# Mutating a two-helix minibinder against a PRD domain protein

The target is a PRD domain protein from Thermoanaerobacterium thermosaccharolyticum, possibly a single domain of it. Its site is a largely helical surface, with hydrophobic patches among charged residues and an acidic loop. The binder had 68 residues in two helices. All structures and binding effects described here were predicted by computation, and none was measured.

Target: MNDNITMRLDILLKGNAIDRETLSMTLKIDDLLKSYDTIYRNNEQYEMFITHIAMMIQRVKNNNYVNEVLDDDIYDEIKKCLSYKEAVDILEKIEGISNTILPESERRFIILHLCNLLERGCNK

Starting binder: QNQTEELEKQYQKLYSKSMREAKKQLKKALKKNKKNKKQTLIDIIDIFAKLYKKLDKEFMKIVAKFIQ

The predicted pose of the binder on its target:
């Protein structure tokens, strides 16, 4: 845990962007993602995803949800991603770890983020 | 202190701004590439990655200010 993820989460904690409960849940999600060979955890896109997850968990604890949602026509294109089904599966596991069911606005953006990670881990 | 709540608000504000900009650019990509669906998906992912990098960079700067 002395990697860029640990440094990033420590900054969020020390800056009081997240609390220790959020940190704990985010670390469990990071552990889950270690089991996915197609997700390359040592890259900038993954680090940004982890920050988003931490901030989402912290926000949801306070019943704060974003109202912006990816439009249906944009999301229909995202569903064509080869990694789409795996992205949905990962999102459901994230919901289990964070003990929440995310609204569509949060789900669509996280799925796009996961598709980005899965594509980069395989091809780039 | 409500520093956590303030940072949540800042992230949410940046997220909403980035999402609105992403929606604009993605709509243009759909219209421009309507004959090439494979290229449309590539453009969607690339636009998202660039905009999200900007959001992340800006937010981490804000958090760093709160550490001092």
């Amino acid at each position: 845990m002395n990697d860029n993820i640990t440094m990033r989460l420590d900054i969020l904690l020390k800056g009081n962007a997240i609390d220790r409960e959020t940190l704990s849940m985010t670390l469990k999600i990071d552990d889950l993602l270690k089991s996915y060979d197609t997700i390359y955890r040592n890259n900038e896109q993954y680090e940004m995803f982890i920050t988003h997850i931490a901030m989402m968990i912290q926000r949801v604890k306070n019943n704060n949800y974003v109202n912006e949602v990816l439009d249906d026509d944009i999301y229909d294109e995202i569903k064509k991603c080869l990694s789409y089904k795996e992205a949905v599966d990962i999102l459901e596991k994230i919901e289990g770890i964070s003990n929440t069911i995310l609204p569509e606005s949060e789900r669509r953006f996280i799925i796009l983020h996961l598709c980005n990670l899965l594509e980069r881990g395989c091809n780039k | 202190q409500n520093q956590t709540e303030e940072l949540e608000k800042q992230y949410q504000k940046l997220y909403s701004k980035s999402m609105r900009e992403a929606k604009k650019q993605l709509k243009k990509a759909l219209k421009k590439n309507k004959k090439n669906k494979k290229q449309t998906l590539i453009d969607i992912i690339d636009i998202f990655a660039k905009l999200y990098k900007k959001l992340d960079k800006e937010f981490m700067k804000i958090v760093a200010k709160f550490i001092q």

Mutations always refer to the binder. Each mutant was built on the best design so far and compared with it.

## The edges of the interface

V63I changed a helix 2 valine that lay against target I11 and L12. Predicted affinity was about the same. Isoleucine kept I11 but lost L12, so the added carbon apparently brought no better fit.

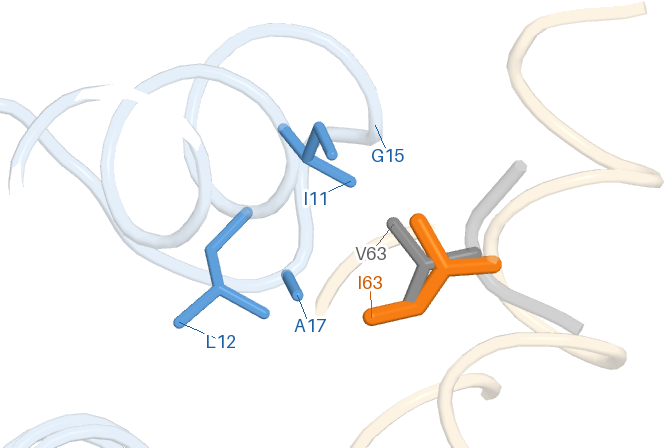
V63I beside target I11 and L12, with the old side chain gray, the new one orange and target residues blue. In every panel, a dashed line is a polar contact in that particular model; only those that persist from model to model count as bonds in the text.

T40G removed a helix 2 side chain that rested on target E77. The mutant ranked level with the start. Glycine made no steady contact, suggesting that the threonine contributed little.

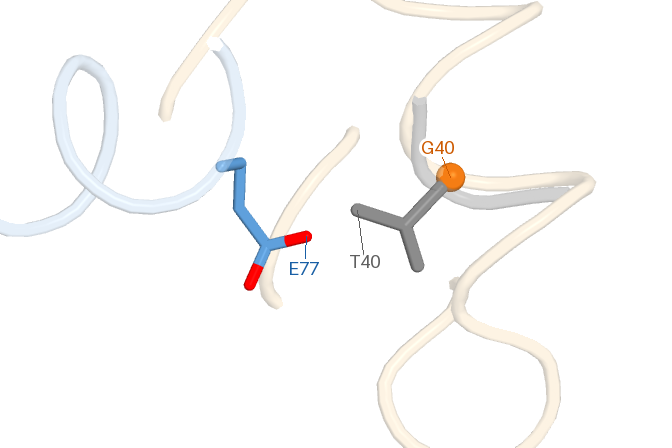
T40G beside target E77.

Q12E and F48I came together. In helix 1, Q12 had touched target R59 and V66 and hydrogen-bonded to the Y65 backbone; in helix 2, F48 had covered target F109, L112 and H113. Predicted affinity hardly moved. E12 only grazed its neighbors and I48 lost H113, so neither original residue seemed essential.

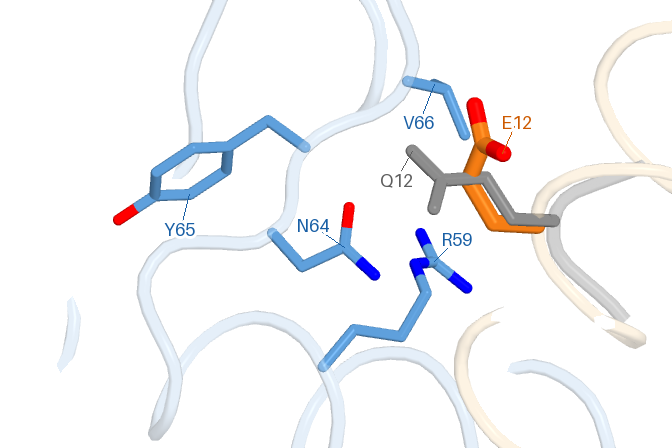
Q12E near target R59, Y65 and V66.

## Polar contacts along both helices

E8D and D56E swapped acid lengths. E8, in helix 1, had touched target Q58 and hydrogen-bonded to N62, while D56, in helix 2, paired with target R8 and touched M48. The ranking was essentially unchanged. D8 fell almost out of reach, whereas E56 kept both partners and added T51; the salt bridge seemed to tolerate either length.

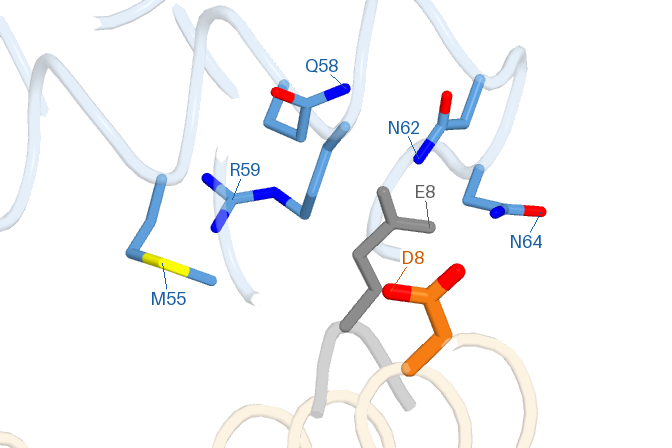
E8D near target Q58, N62 and N64.

The next mutant combined Y11F and M19S in helix 1 with M60Y in helix 2. Y11 had hydrogen-bonded to target H52 and touched M55, M19 had met target E68, L70 and F109, and M60 lay on target R8, I11 and L12. Predicted affinity stayed similar. F11 lost the hydrogen bond and S19 kept only E68, but Y60 added a hydrogen bond to target T51, perhaps compensating.

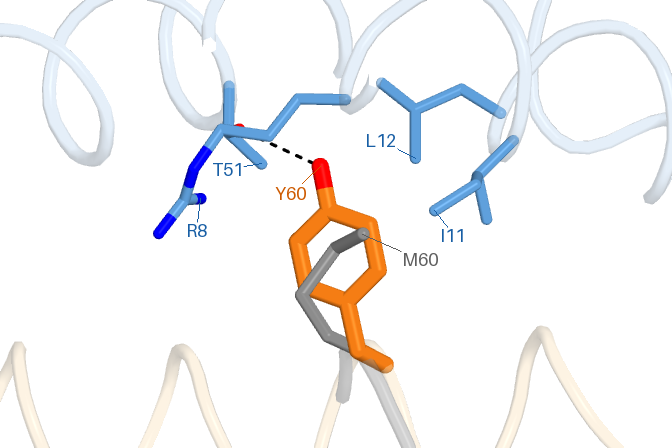
M60Y among target R8, I11, L12 and T51.

Q3N and K27N shortened helix 1 side chains. Q3 had touched target N16 and hydrogen-bonded to the G15 backbone; K27 had formed salt bridges with target D71 and D73. This mutant ranked about equally. N3 only brushed N16, and N27 hydrogen-bonded to D71. The salt bridges may have been worth little because water competes for exposed charges.

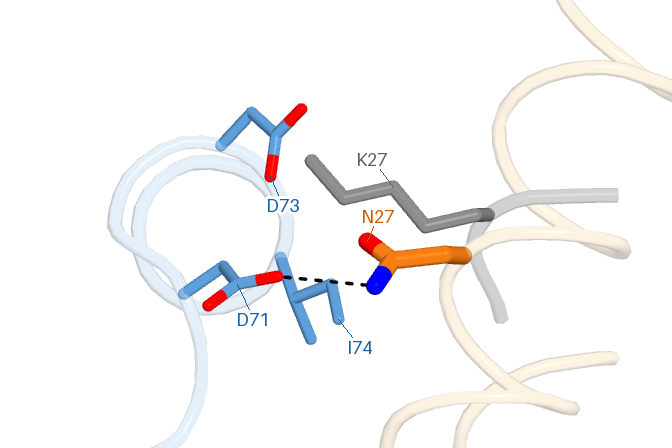
K27N facing target D71 and D73.

E8V was paired with K53R. E8 had contacted target Q58 and N62, and K53, in helix 2, had touched target M48 and formed a salt bridge with E44. Predicted affinity increased, and both mutations were carried forward. V8 settled against target M55, Q58 and R59, while R53 kept the lysine's partners. Nonpolar packing near M55 was a plausible cause, although neither mutation was tested alone.

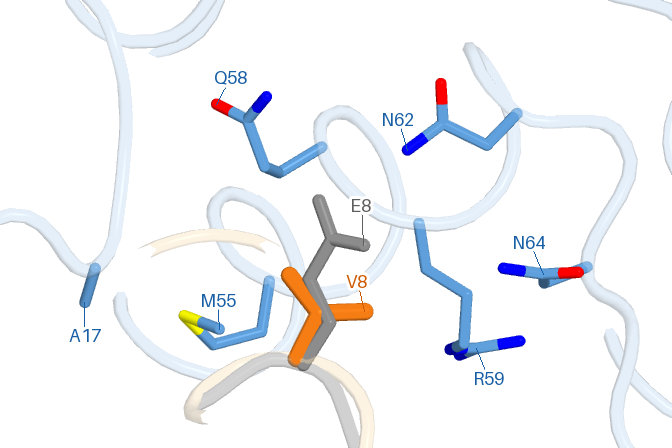
E8V near target M55, Q58 and R59.

D46N and F48L altered helix 2, where D46 had skimmed target R120 and F48 covered target F109, L112 and H113. The mutant ranked alongside the best design so far. N46 had no steady partner, L48 kept only L112, and the binder shifted. Again the aromatic ring looked dispensable.

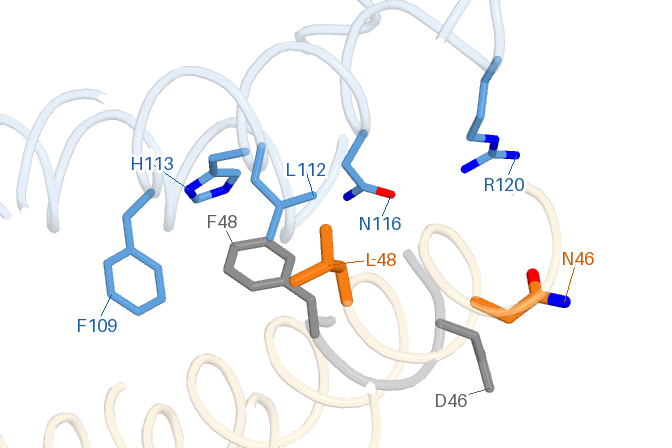
F48L and D46N near target F109, L112, H113 and R120.

F48W, R53K and K57E followed in helix 2. F48 had the same partners, R53 met target E44 and M48, and K57 grazed E44. Predicted affinity showed no clear change. W48 added a hydrogen bond to target H113 and K53 kept the salt bridge, but E57 placed a like charge near E44, possibly offsetting any gain.

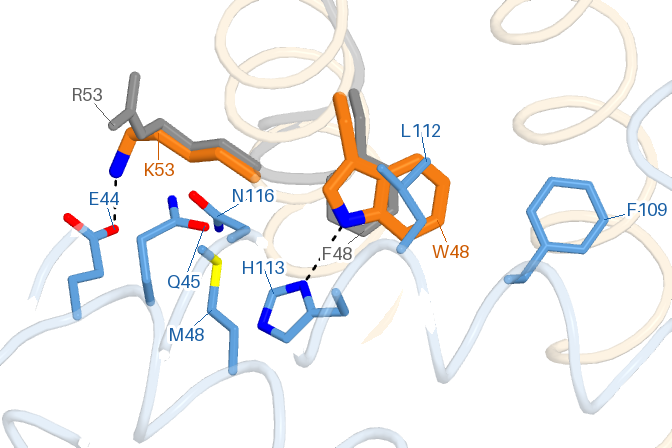
F48W and R53K near target E44, M48, F109 and H113.

Q12R and R53Q replaced a glutamine that contacted target R59 and the Y65 backbone, and the arginine paired with target E44. The ranking held steady. R12 hydrogen-bonded to target N64 instead, and Q53 hydrogen-bonded to E44 while still touching M48. A positive charge at 53 appeared optional.

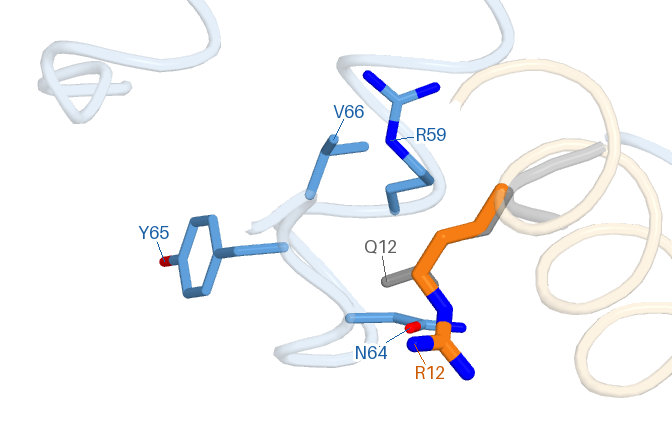
Q12R near target R59, N64 and Y65.

## Helix 2 and its neighbors

T40I revisited the threonine on target E77. Predicted affinity was comparable. Isoleucine touched the same residue, and the tolerance of glycine too suggested an undemanding position.

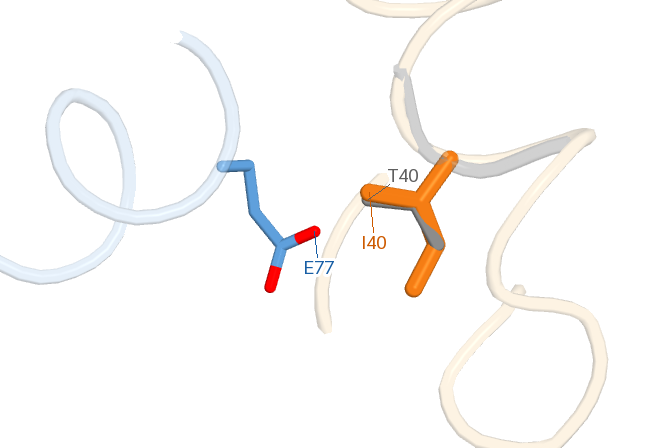
T40I beside target E77.

I42L changed a helix 2 residue with no steady target contact. It ranked no differently. Leucine also stayed clear of the target, as might be expected for a conservative swap outside the interface.

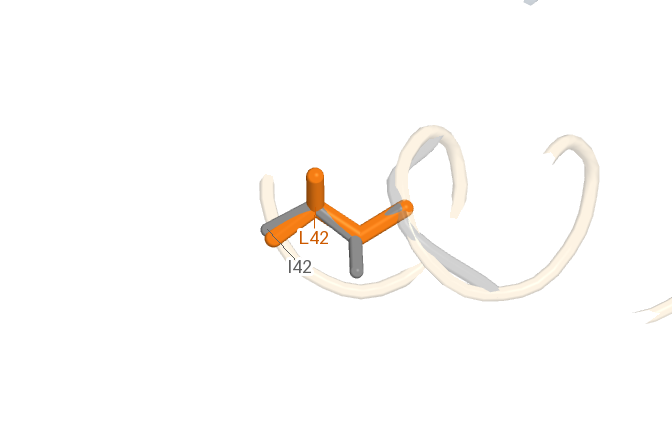
I42L, with no target residue close enough to draw.

F66L replaced a ring near the end of helix 2 that lay against target G15. This mutation was expected to enhance affinity and was kept. L66 contacted target I11, and the binder shifted: its T4 moved to target K14, and its E5 met G15 and hydrogen-bonded to N16. The smaller side chain may have let both helices seat more comfortably.

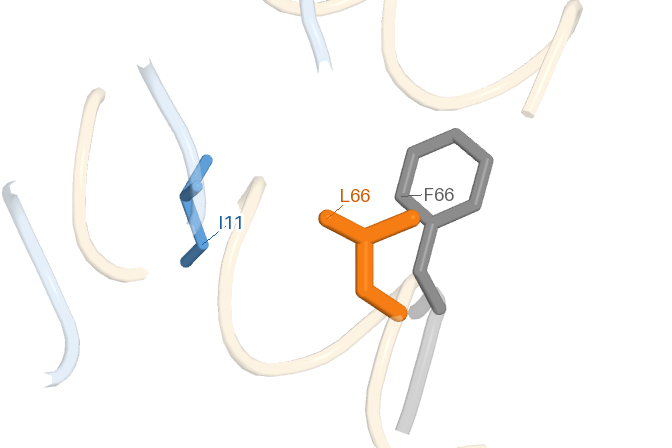
F66L beside target I11, with the old binder laid onto the new pose.

S16E and A22I, at helix 1 positions without steady contacts, were combined with I45F in helix 2, where isoleucine grazed target L112, C115 and N116. Predicted affinity remained about level. E16 reached target V66, I22 brushed F109, and F45 spread across L112, C115, N116, E119 and R120. However, the binder moved and its E5 lost target G15 and N16, which may have canceled the gains.

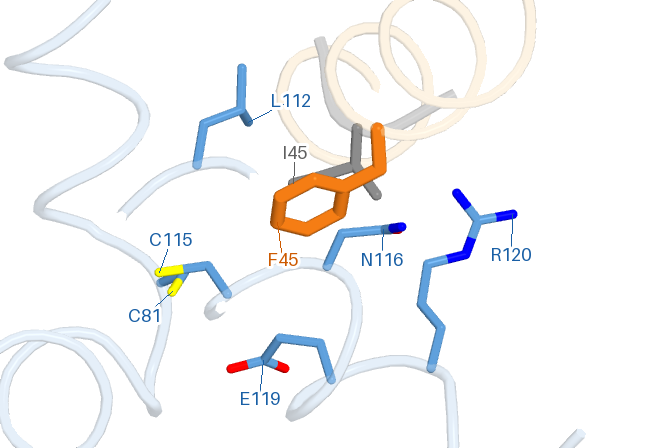
I45F among target L112, C115, N116, E119 and R120.

I62F enlarged a helix 2 residue that had no steady target partner. Predicted affinity decreased. F62 had none either, but binder V8 and F59 lost target I11, and F59 also lost M48. The ring may have disturbed the binder's own packing and displaced these neighbors.

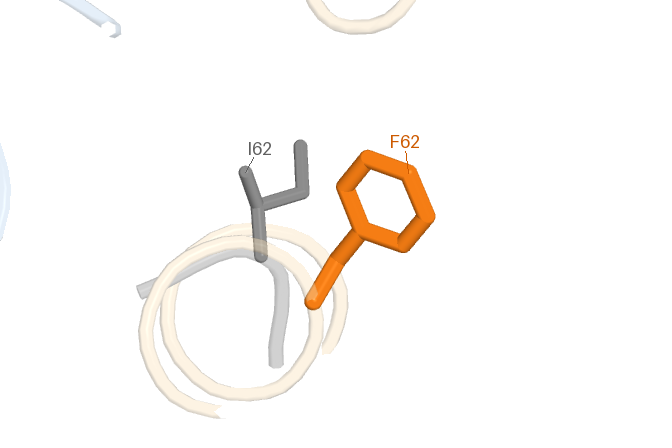
I62F, with the old binder laid onto the new pose and no target residue close enough to draw.

## The surface around target F109 and L112

Q3L, M19L and F48G were made together. By then Q3 had no steady contact, M19 touched target F109, and F48 lay on target L112 and H113. The mutant ranked better, and all three were retained. L3 remained free, L19 met target V66 and F109, and G48 only skimmed L112 and N116. Binder I44 gained target I78, I45 gained C81, and the A49 backbone hydrogen-bonded to N116. Removing the ring may have let helix 2 approach more closely, but no mutant separated this from the other changes.

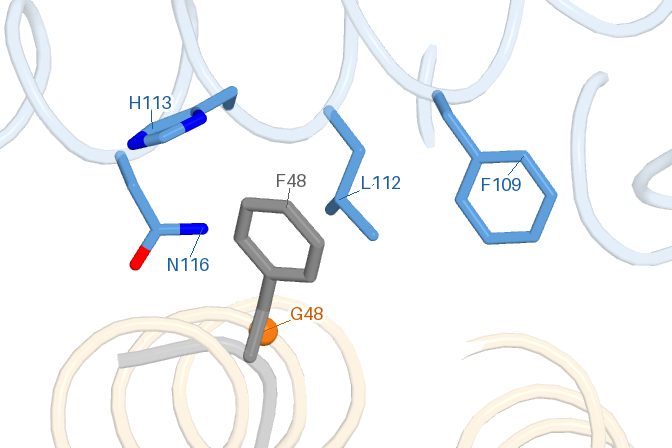
F48G near target F109, L112, H113 and N116.

A22I and I45F were tried again, without S16E. A22 still lacked a steady partner, while I45 now rested on target C81. Predicted affinity was lower. I22 touched target F109, and F45 exchanged C81 for L112, C115, N116, E119 and R120. The binder shifted and its E5 again lost target G15 and N16. The added bulk, tolerated earlier, may have fitted this arrangement less well.

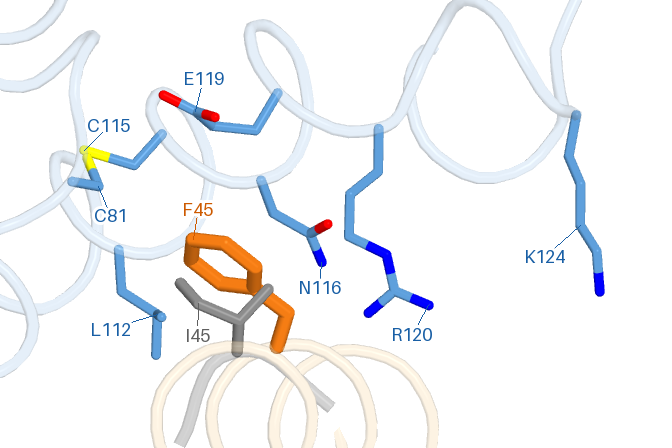
I45F near target C81, L112, C115, N116 and R120.

## What the target wants

The best design overall carried Q3L, E8V, M19L, F48G, K53R and F66L. It ranked far better than the start, and its interface was predicted with confidence.

Final binder: QNLTEELVKQYQKLYSKSLREAKKQLKKALKKNKKNKKQTLIDIIDIGAKLYRKLDKEFMKIVAKLIQ

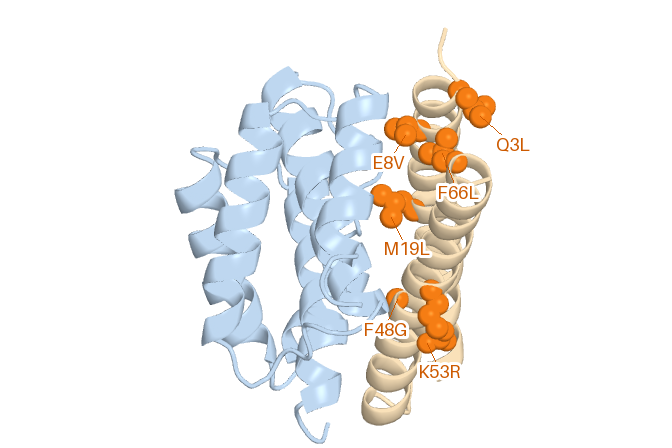
The final complex, with the target pale blue, the binder pale orange and side chains that differ from the start as orange spheres.

The predictions favored hydrophobic side chains at binder F59, V63 and L66 around target I11, with leucine preferred to phenylalanine at 66. Binder Y11, Y15 and L55 covered target H52 or M55, L19 met target V66 and F109, and Y52 lay on target L112 and H113. Aliphatic L26, L41, I44 and I45 lined the stretch from target I74 to C81. Valine at 8 and glycine at 48 were favored, though only in combination with other mutations.

Polar contacts completed the modelled interface: binder E5 with target N16, K23 and K27 with the acidic residues from target E68 to D73, and D56 with target R8. Several were never varied, while positions 12, 27, 40 and 53 tolerated substitution. The predictions argued against phenylalanine at 62, and against the bulkier pair at 22 and 45 in the final design, even though that pair touched more of the target locally.